# Fitting a minibinder to a phage gp6-like head-tail connector protein

A methionine sits near the end of a helix in the gp6-like head-tail connector protein from Rhizobiaceae, its flexible, oily side chain among leucines, isoleucines and alanines. It marks one end of a largely helical site, which our 88-residue minibinder covers mainly with its first and third helices.

Target sequence: MDQTRRFDDLDGGEAAGTARLNLEARMTVLEIVSITSLAMALDTSENANVDHAKGIASLILDTVHHRCRELGMTDEGSQSAHRYADELLSTALLSLYPNG

Starting binder: SQERRKARLRKLVSLNQKLLAYLQKVDKESKNKDNVDEAKRLIVENKGVIADLKAAVASDDPDDSAVLSALRNILTKIFAFVLKVKSQ

Modelled complex:
């Protein structure tokens, strides 16, 4: 029954479904990054170094994973969110700490 | 649903407006010239993204790819900027 559309347009249909899932994943990641950035901006403590920044990035990735599960995302959607977050965070950390 | 989509976009608007306020505070109060210069650039870009997000909230077109890509680009820079400011 699920194969009533013989594979002639499945890539198109799956691409549209994947695109919508990617948008949900992206919104989730961007919300978490926004909240974390704001929390850091308002925090008066001092201590940012590369190890602290990597710790925050790891916390963001864990939070993304947890949030994706709460939202009932598929494994594919959750993996997409993780890659999106990882790319965003790696870009930011490399710009700040180019030598590691 | 459109209702859920728009609610999430409105939350992104609200969060980004608060980040804008922080950048404006850095621009106004920081004694570090490099931080002030970067805050000014981020303010301009962030205002543009806020406007695009608000337009997406008003639209029934569910394809938010372009505005979310612009938001990712500015949030990548803001995240790094906040970490840099905190390291000083």
């Amino acid at each position: 029954m699920d194969q009533t559309r013989r594979f002639d347009d499945l890539d198109g249909g799956e691409a549209a479904g994947t695109a919508r899932l990617n948008l949900e994943a992206r919104m989730t990641v961007l919300e978490i990054v926004s909240i974390t950035s704001l929390a850091m901006a308002l925090d008066t403590s001092e201590n940012a170094n590369v190890d602290h920044a990597k710790g925050i990035a790891s916390l963001i990735l864990d939070t993304v994973h947890h949030r994706c599960r709460e939202l009932g995302m598929t494994d594919e959607g959750s993996q997409s969110a993780h890659r999106y977050a990882d790319e965003l965070l790696s870009t930011a950390l490399l710009s700040l700490y180019p030598n590691g | 649903s459109q209702e859920r989509r728009k609610a999430r976009l409105r939350k992104l608007v609200s969060l980004n407006q608060k980040l804008l306020a922080y950048l404006q505070k850095v621009d106004k109060e920081s004694k570090n010239k490099d931080n002030v210069d970067e805050a000014k650039r981020l303010i301009v870009e962030n205002k543009g993204v806020i406007a695009d997000l608000k337009a997406a909230v008003a639209s029934d077109d569910p394809d938010d790819s372009a505005v979310l890509s612009a938001l990712r680009n500015i949030l990548t820079k803001i995240f790094a900027f906040v970490l840099k400011v905190k390291s000083q």

Every structure and outcome here is a computed prediction, untested by experiment. Each mutant is compared with the template, meaning the best design so far. Target residues are labelled as such, and all others belong to the binder.

## Ala12 and Glu63

In the mutant with alanine in place of Leu12 and glutamate in place of Asp63, predicted binding is about as strong as in the template. Leu12 rests on target Leu30 and Glu31, which the short alanine no longer reaches, while loop position 63 hardly meets the target in either form. The contacts do not explain why losing the leucine costs so little.

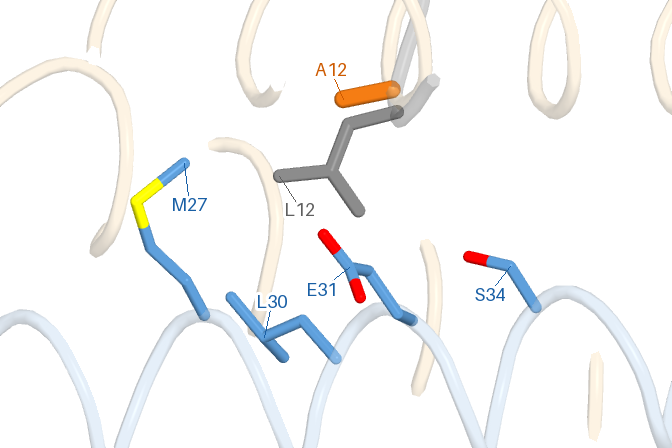
Alanine in place of Leu12 near target Leu30 and Glu31, with the old side chain gray, the new one orange and target residues blue. Throughout, dashed lines are the polar contacts of just the one model drawn; the text follows the consensus of the predictions, so the two can differ.

## Asn68 and His86

If we introduce asparagine in place of Leu68 and histidine in place of Lys86, we see far looser predicted binding and no reliable pose. In the template, Leu68 covers target Met27 and Leu30, and Lys86 hydrogen-bonds to the backbone of target Met40 and Asp43. Asparagine may be too polar for the first job, or histidine too short for the second.

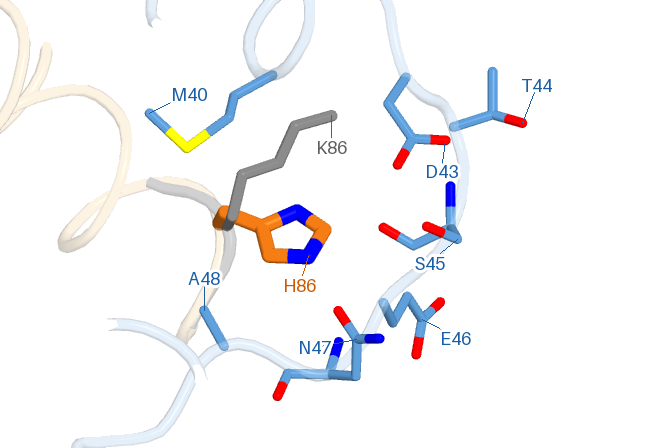
Histidine in place of Lys86, overlaid on the template's pose beside target Met40 and Asp43.

## Ala5, Met12 and Ile15

Once we put alanine in place of Arg5, methionine in place of Leu12 and isoleucine in place of Leu15, the binder is predicted to hold much as before. Arg5 only grazes the target to begin with. Met12 extends leucine's contacts to target Met27, and Ile15 still lies against target Ser34 and Ile35, so the hydrophobic face of the first helix survives.

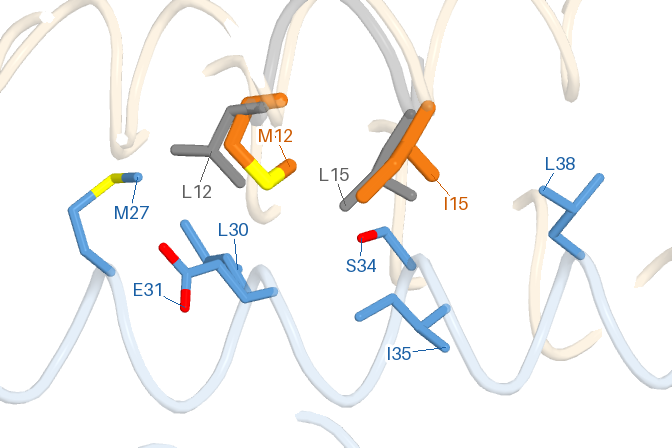
Methionine in place of Leu12 and isoleucine in place of Leu15, near target Met27, Leu30, Ser34 and Ile35.

## Phe5 and Met12

With phenylalanine in place of Arg5 and methionine in place of Leu12, the modelled complex stays about as stable. Phe5 settles against target Leu23 and Met27, and Met12 again reaches that same methionine. Extra contact at this edge brings no evident gain.

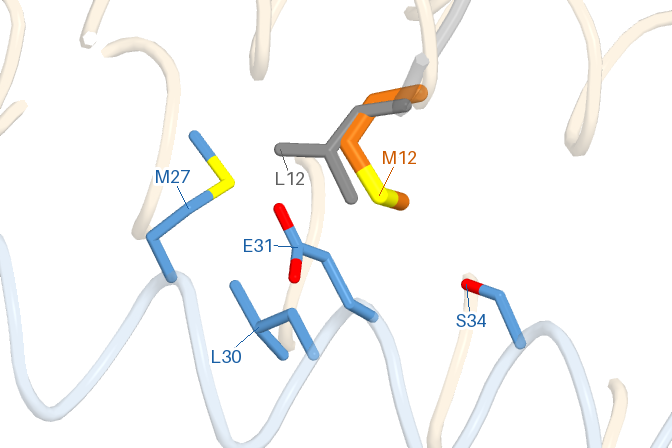
Methionine in place of Leu12 beside target Met27, Leu30 and Glu31.

## Val80 and Glu86

In the mutant with valine in place of Ala80 and glutamate in place of Lys86, predicted binding is weaker than in the template. Val80 keeps target Ala92 and adds target Leu96, but Glu86 loses lysine's backbone hydrogen bonds. A carboxylate cannot donate to carbonyl oxygens and may be repelled by target Asp43, making it the likelier cause.

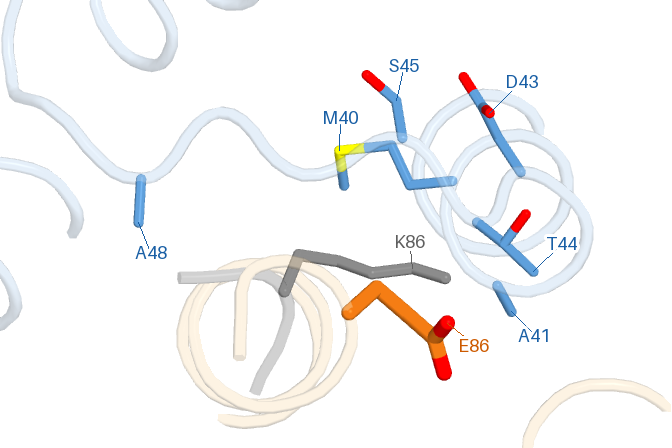
Glutamate in place of Lys86 near target Met40, Ala41 and Asp43.

## His68, Pro83 and Leu84

If we introduce histidine in place of Leu68, proline in place of Leu83 and leucine in place of Lys84, predicted binding is far looser, with no dependable pose. The template's Leu83 nestles among target Met40, Ala53 and Leu96, and Lys84 also leans on that leucine. Proline could disrupt the third helix, while histidine brings polarity to the oily patch under position 68.

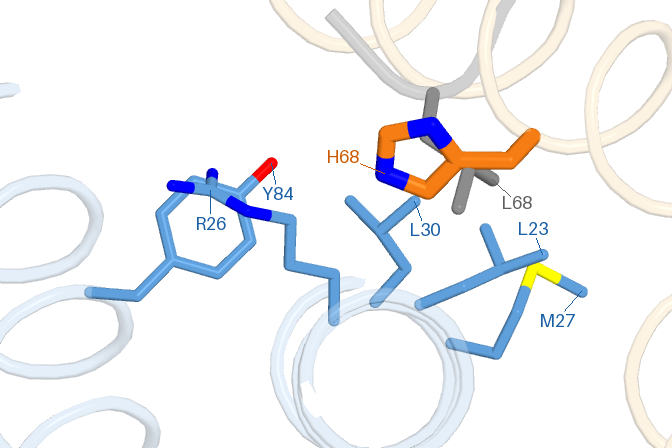
Histidine in place of Leu68 near target Met27 and Leu30.

## His72 and Phe83

Once the binder has histidine in place of Arg72 and phenylalanine in place of Leu83, its predicted grip is about the same. His72 gives up target Leu30 but hydrogen-bonds to target Tyr84. Phe83 keeps leucine's partners and adds target Ala48, His52 and Ile56, suggesting room for a larger hydrophobic group.

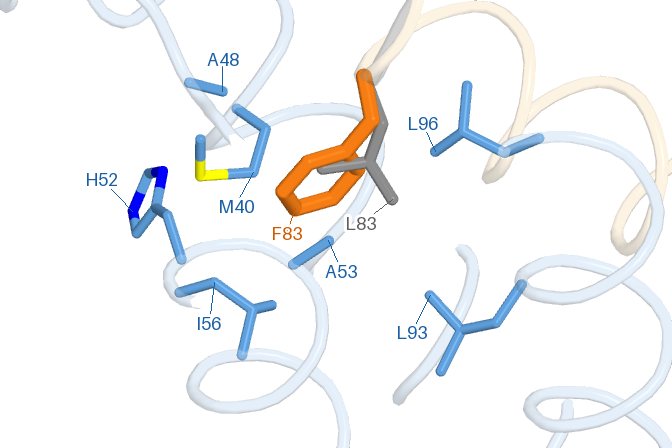
Phenylalanine in place of Leu83 among target Met40, His52, Ile56 and Leu96.

## Lys9 and Val68

With lysine in place of Leu9 and valine in place of Leu68, the modelled complex holds steady. Lys9 loses most of leucine's contact with target Met27. Val68 stays on that methionine and trades target Leu30 for target Leu23 and Arg26. Unlike asparagine and histidine, valine keeps the position nonpolar, which may be why it is tolerated.

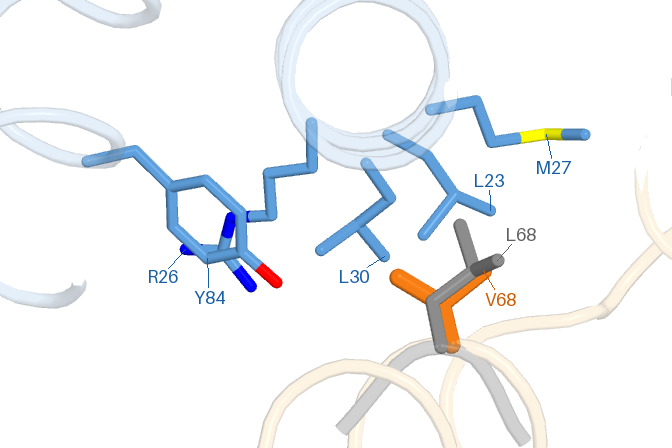
Valine in place of Leu68 near target Leu23, Arg26 and Met27.

## Tyr4, Ala79 and Met84

In the mutant with tyrosine in place of Arg4, alanine in place of Phe79 and methionine in place of Lys84, predicted binding is far weaker. Tyr4 turns a salt bridge with target Glu24 into a hydrogen bond, and Met84 stays on target Leu96. The main loss is probably Phe79, whose ring fills a hollow lined by target Met40, Ile56, Ile60, Leu89 and Ala92. Alanine leaves that hollow nearly empty.

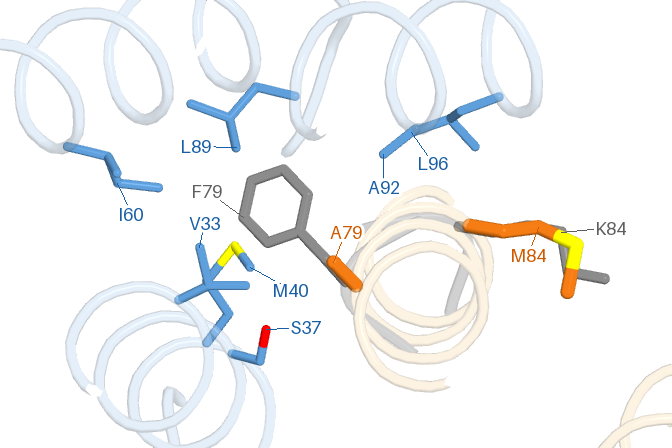
Alanine in place of Phe79 and methionine in place of Lys84, with target Met40, Ile60, Leu89 and Leu96.

## Leu8 and Phe82

If we introduce leucine in place of Arg8 and phenylalanine in place of Val82, we see far looser predicted binding and an uncertain pose. Leucine can make neither arginine's hydrogen bond to target Thr28 nor its salt bridge to target Glu31. Val82 sits against target Met40 and Ala41, where a ring may be too bulky. Either replacement could be responsible.

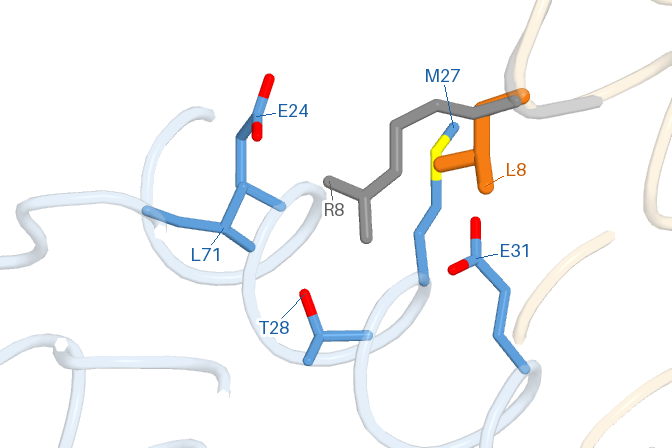
Leucine in place of Arg8, overlaid on the template's pose near target Thr28 and Glu31.

## Ala19, Tyr72 and Phe75

Once we put alanine in place of Leu19, tyrosine in place of Arg72 and phenylalanine in place of Leu75, the binder is expected to hold as before. Ala19 withdraws from target Ser34 and Ser37, while Phe75 lies against both, perhaps compensating. Tyr72 retains arginine's partners and hydrogen-bonds to the backbone of target Leu88.

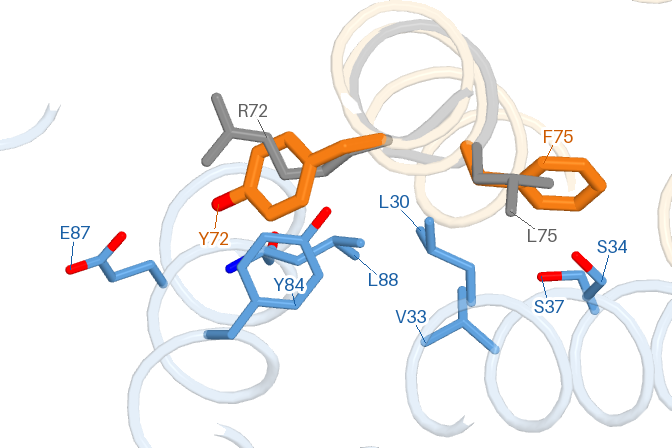
Tyrosine in place of Arg72 and phenylalanine in place of Leu75, near target Val33, Ser37, Tyr84 and Leu88.

## Met18, Ile84 and Met86

Owing to methionine in place of Lys18, isoleucine in place of Lys84 and methionine in place of Lys86, the modelled complex weakens. Met18 and Ile84 preserve contact with target Leu38 and Leu96, respectively. Met86 gains a backbone-to-backbone bond with target Ala48 but loses the bonds to target Met40 and Asp43. Length without lysine's amine seems insufficient here.

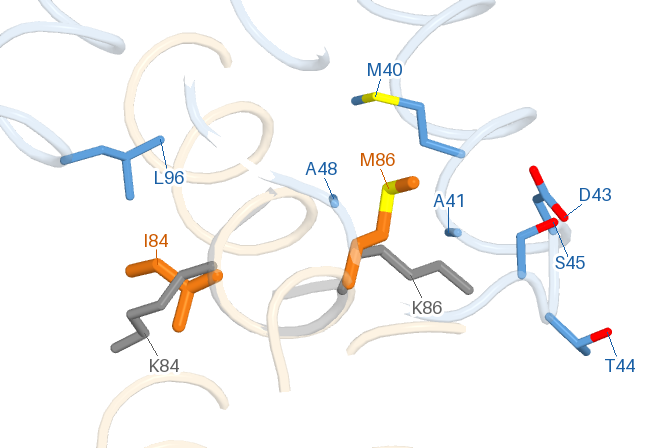
Methionine in place of Lys86 and isoleucine in place of Lys84, near target Met40, Asp43, Ala48 and Leu96.

## Gln8, Phe72 and Val76

In the mutant with glutamine in place of Arg8, phenylalanine in place of Arg72 and valine in place of Thr76, predicted binding is stronger. Gln8 gives up the salt bridge but still hydrogen-bonds to target Thr28. Phe72 lies against target Leu30, Tyr84, Glu87 and Leu88. Val76 swaps threonine's hydroxyl for a methyl, adding target Leu88 to its contacts with target Thr91 and Ala92.

Better nonpolar cover around that leucine is a plausible reason, though no single replacement can take the credit. All three carry forward as the new template.

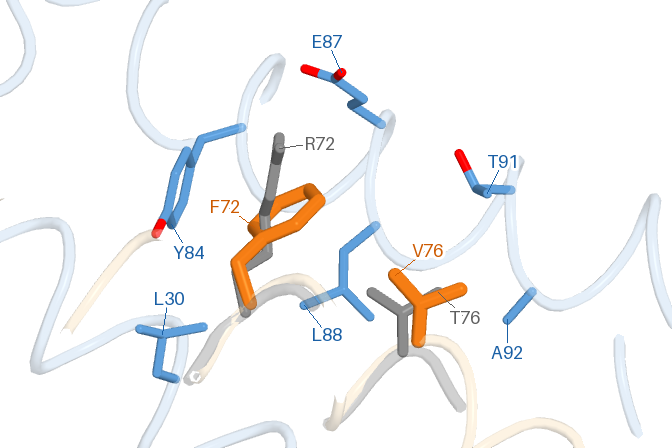
Phenylalanine in place of Arg72 and valine in place of Thr76, near target Tyr84, Leu88 and Ala92.

## Gly62, Ala75 and Met80

If we introduce glycine in place of Pro62, alanine in place of Leu75 and methionine in place of Ala80, predicted binding is far looser. Ala75 only brushes target Leu30 and Val33, which leucine covers, probably leaving a central gap. Met80 gains target Ser95 and Leu96 but may crowd the interface. Pro62 contributes little contact, though glycine could slacken its loop.

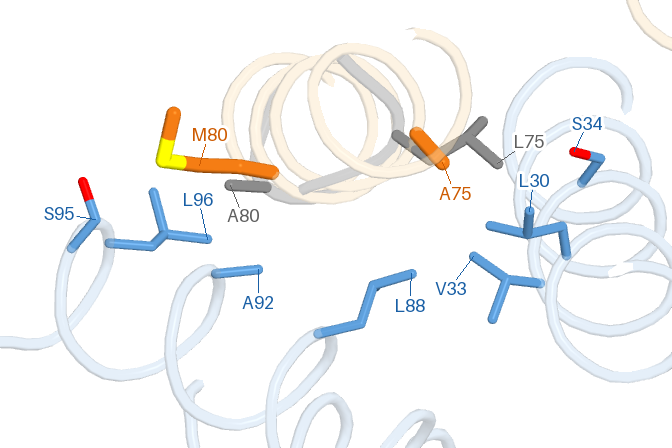
Methionine in place of Ala80 and alanine in place of Leu75, near target Leu30, Val33, Ala92 and Leu96.

## Met8, His72 and Ala87

Once the binder has methionine in place of Gln8, histidine in place of Phe72 and alanine in place of Ser87, it is predicted to bind more loosely. Met8 loses the hydrogen bond to target Thr28, and Ala87 draws back from target Ala48. His72 bonds to target Tyr84 but leaves target Leu30 and Glu87. Histidine seems an adequate substitute for arginine here, but may fall short of phenylalanine.

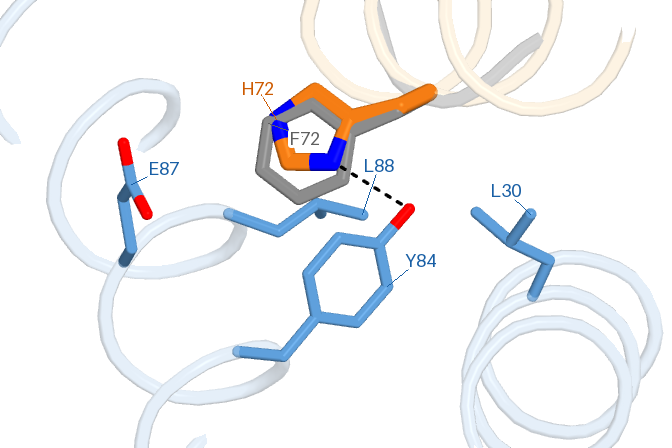
Histidine in place of Phe72 near target Leu30, Tyr84 and Leu88.

## Phe22, His72 and Asp83

Owing to phenylalanine in place of Tyr22, histidine in place of Phe72 and aspartate in place of Leu83, the modelled complex weakens greatly. Phe22 stays on target Ala41, and His72 behaves as before. Asp83 keeps leucine's neighbours, target Met40, Ala53 and Leu96, but puts a charge among nonpolar groups. Stripping water from that charge is probably costly, and nearby Lys84, Lys86 and Ser87 also lose contacts.

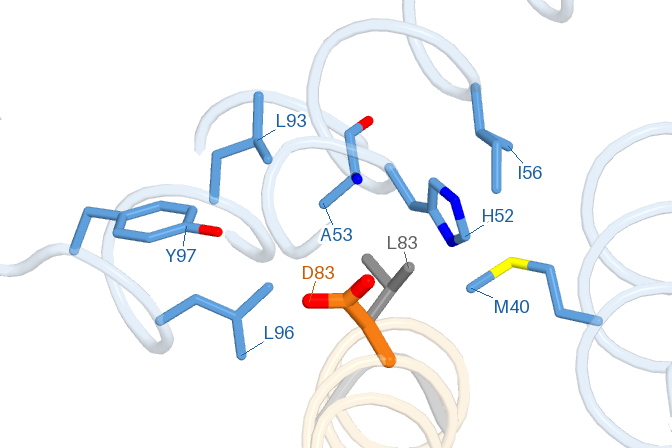
Aspartate in place of Leu83 among target Met40, Ala53 and Leu96.

## Ser8 and His9

In the mutant with serine in place of Gln8 and histidine in place of Leu9, predicted binding roughly matches the template. Ser8 still touches target Met27 without bonding to target Thr28, and His9 largely leaves the methionine. That hydrogen bond therefore looks dispensable, and its loss alone is unlikely to explain the Leu8 and Met8 mutants.

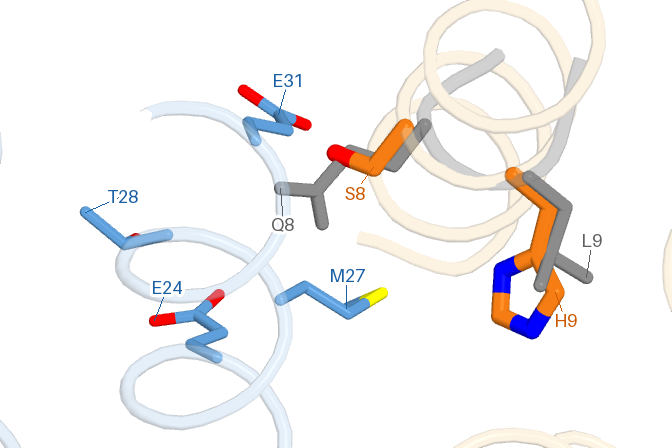
Serine in place of Gln8 and histidine in place of Leu9, near target Met27 and Thr28.

## Ile82 and Asn88

If we introduce isoleucine in place of Val82 and asparagine in place of Gln88, we see tighter predicted binding. Ile82 keeps target Met40 and Ala41, and its extra carbon reaches target Ser37. Terminal Asn88 only skims target Asn47, where glutamine has no lasting contact. Although Lys86 loses its bond to target Met40, a snugger fit at position 82 plausibly outweighs this. Both replacements are kept.

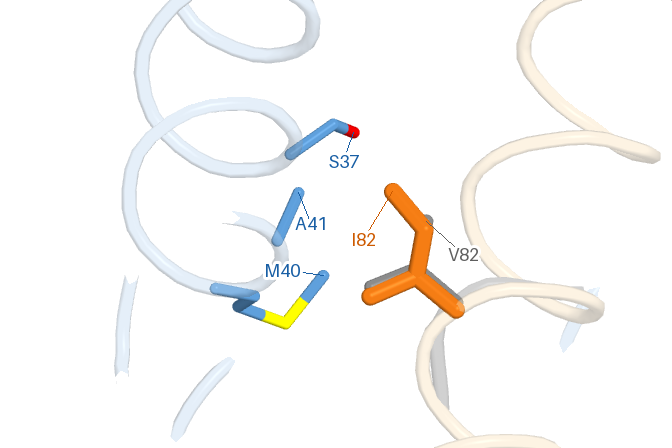
Isoleucine in place of Val82 against target Ser37, Met40 and Ala41.

## The resulting design

This last mutant is the best overall, combining Gln8, Phe72, Val76, Ile82 and Asn88. Its interface is modelled with confidence, and its predicted binding is far stronger than the starting design's.

Final binder: SQERRKAQLRKLVSLNQKLLAYLQKVDKESKNKDNVDEAKRLIVENKGVIADLKAAVASDDPDDSAVLSALFNILVKIFAFILKVKSN

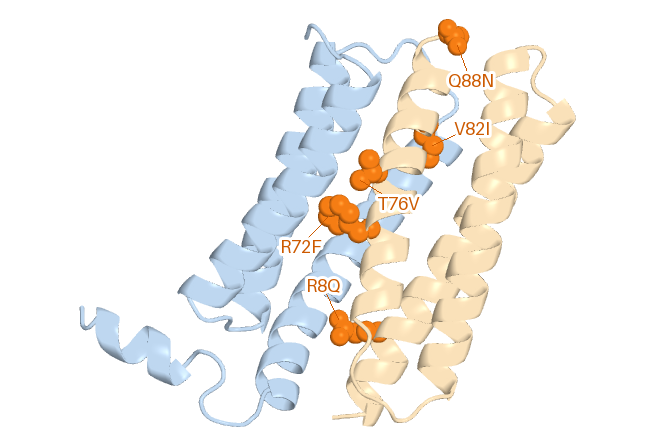
The whole final complex, with the target pale blue, the binder pale orange and side chains that differ from the start as orange spheres.

## What this target wants

Because the replacements come in groups, preferences at single positions are inferences. The predictions favor a continuous hydrophobic stripe along the third helix. It has leucine or valine at 68 near target Met27, phenylalanine at 72 and valine at 76 around target Leu88, and leucine or phenylalanine at 75 over target Val33. Around target Met40, they favor phenylalanine at 79, isoleucine at 82 and leucine or phenylalanine at 83, followed by lysine at 86 to bond with the target's backbone. The first helix adds mostly nonpolar cover and accepts more variety.

The predictions discourage polar residues at 68, alanine at 75 or 79, charge or proline at 83, replacing Lys86, and possibly a ring at 82. They reward suitable chemistry in the core more consistently than added contact at the rim.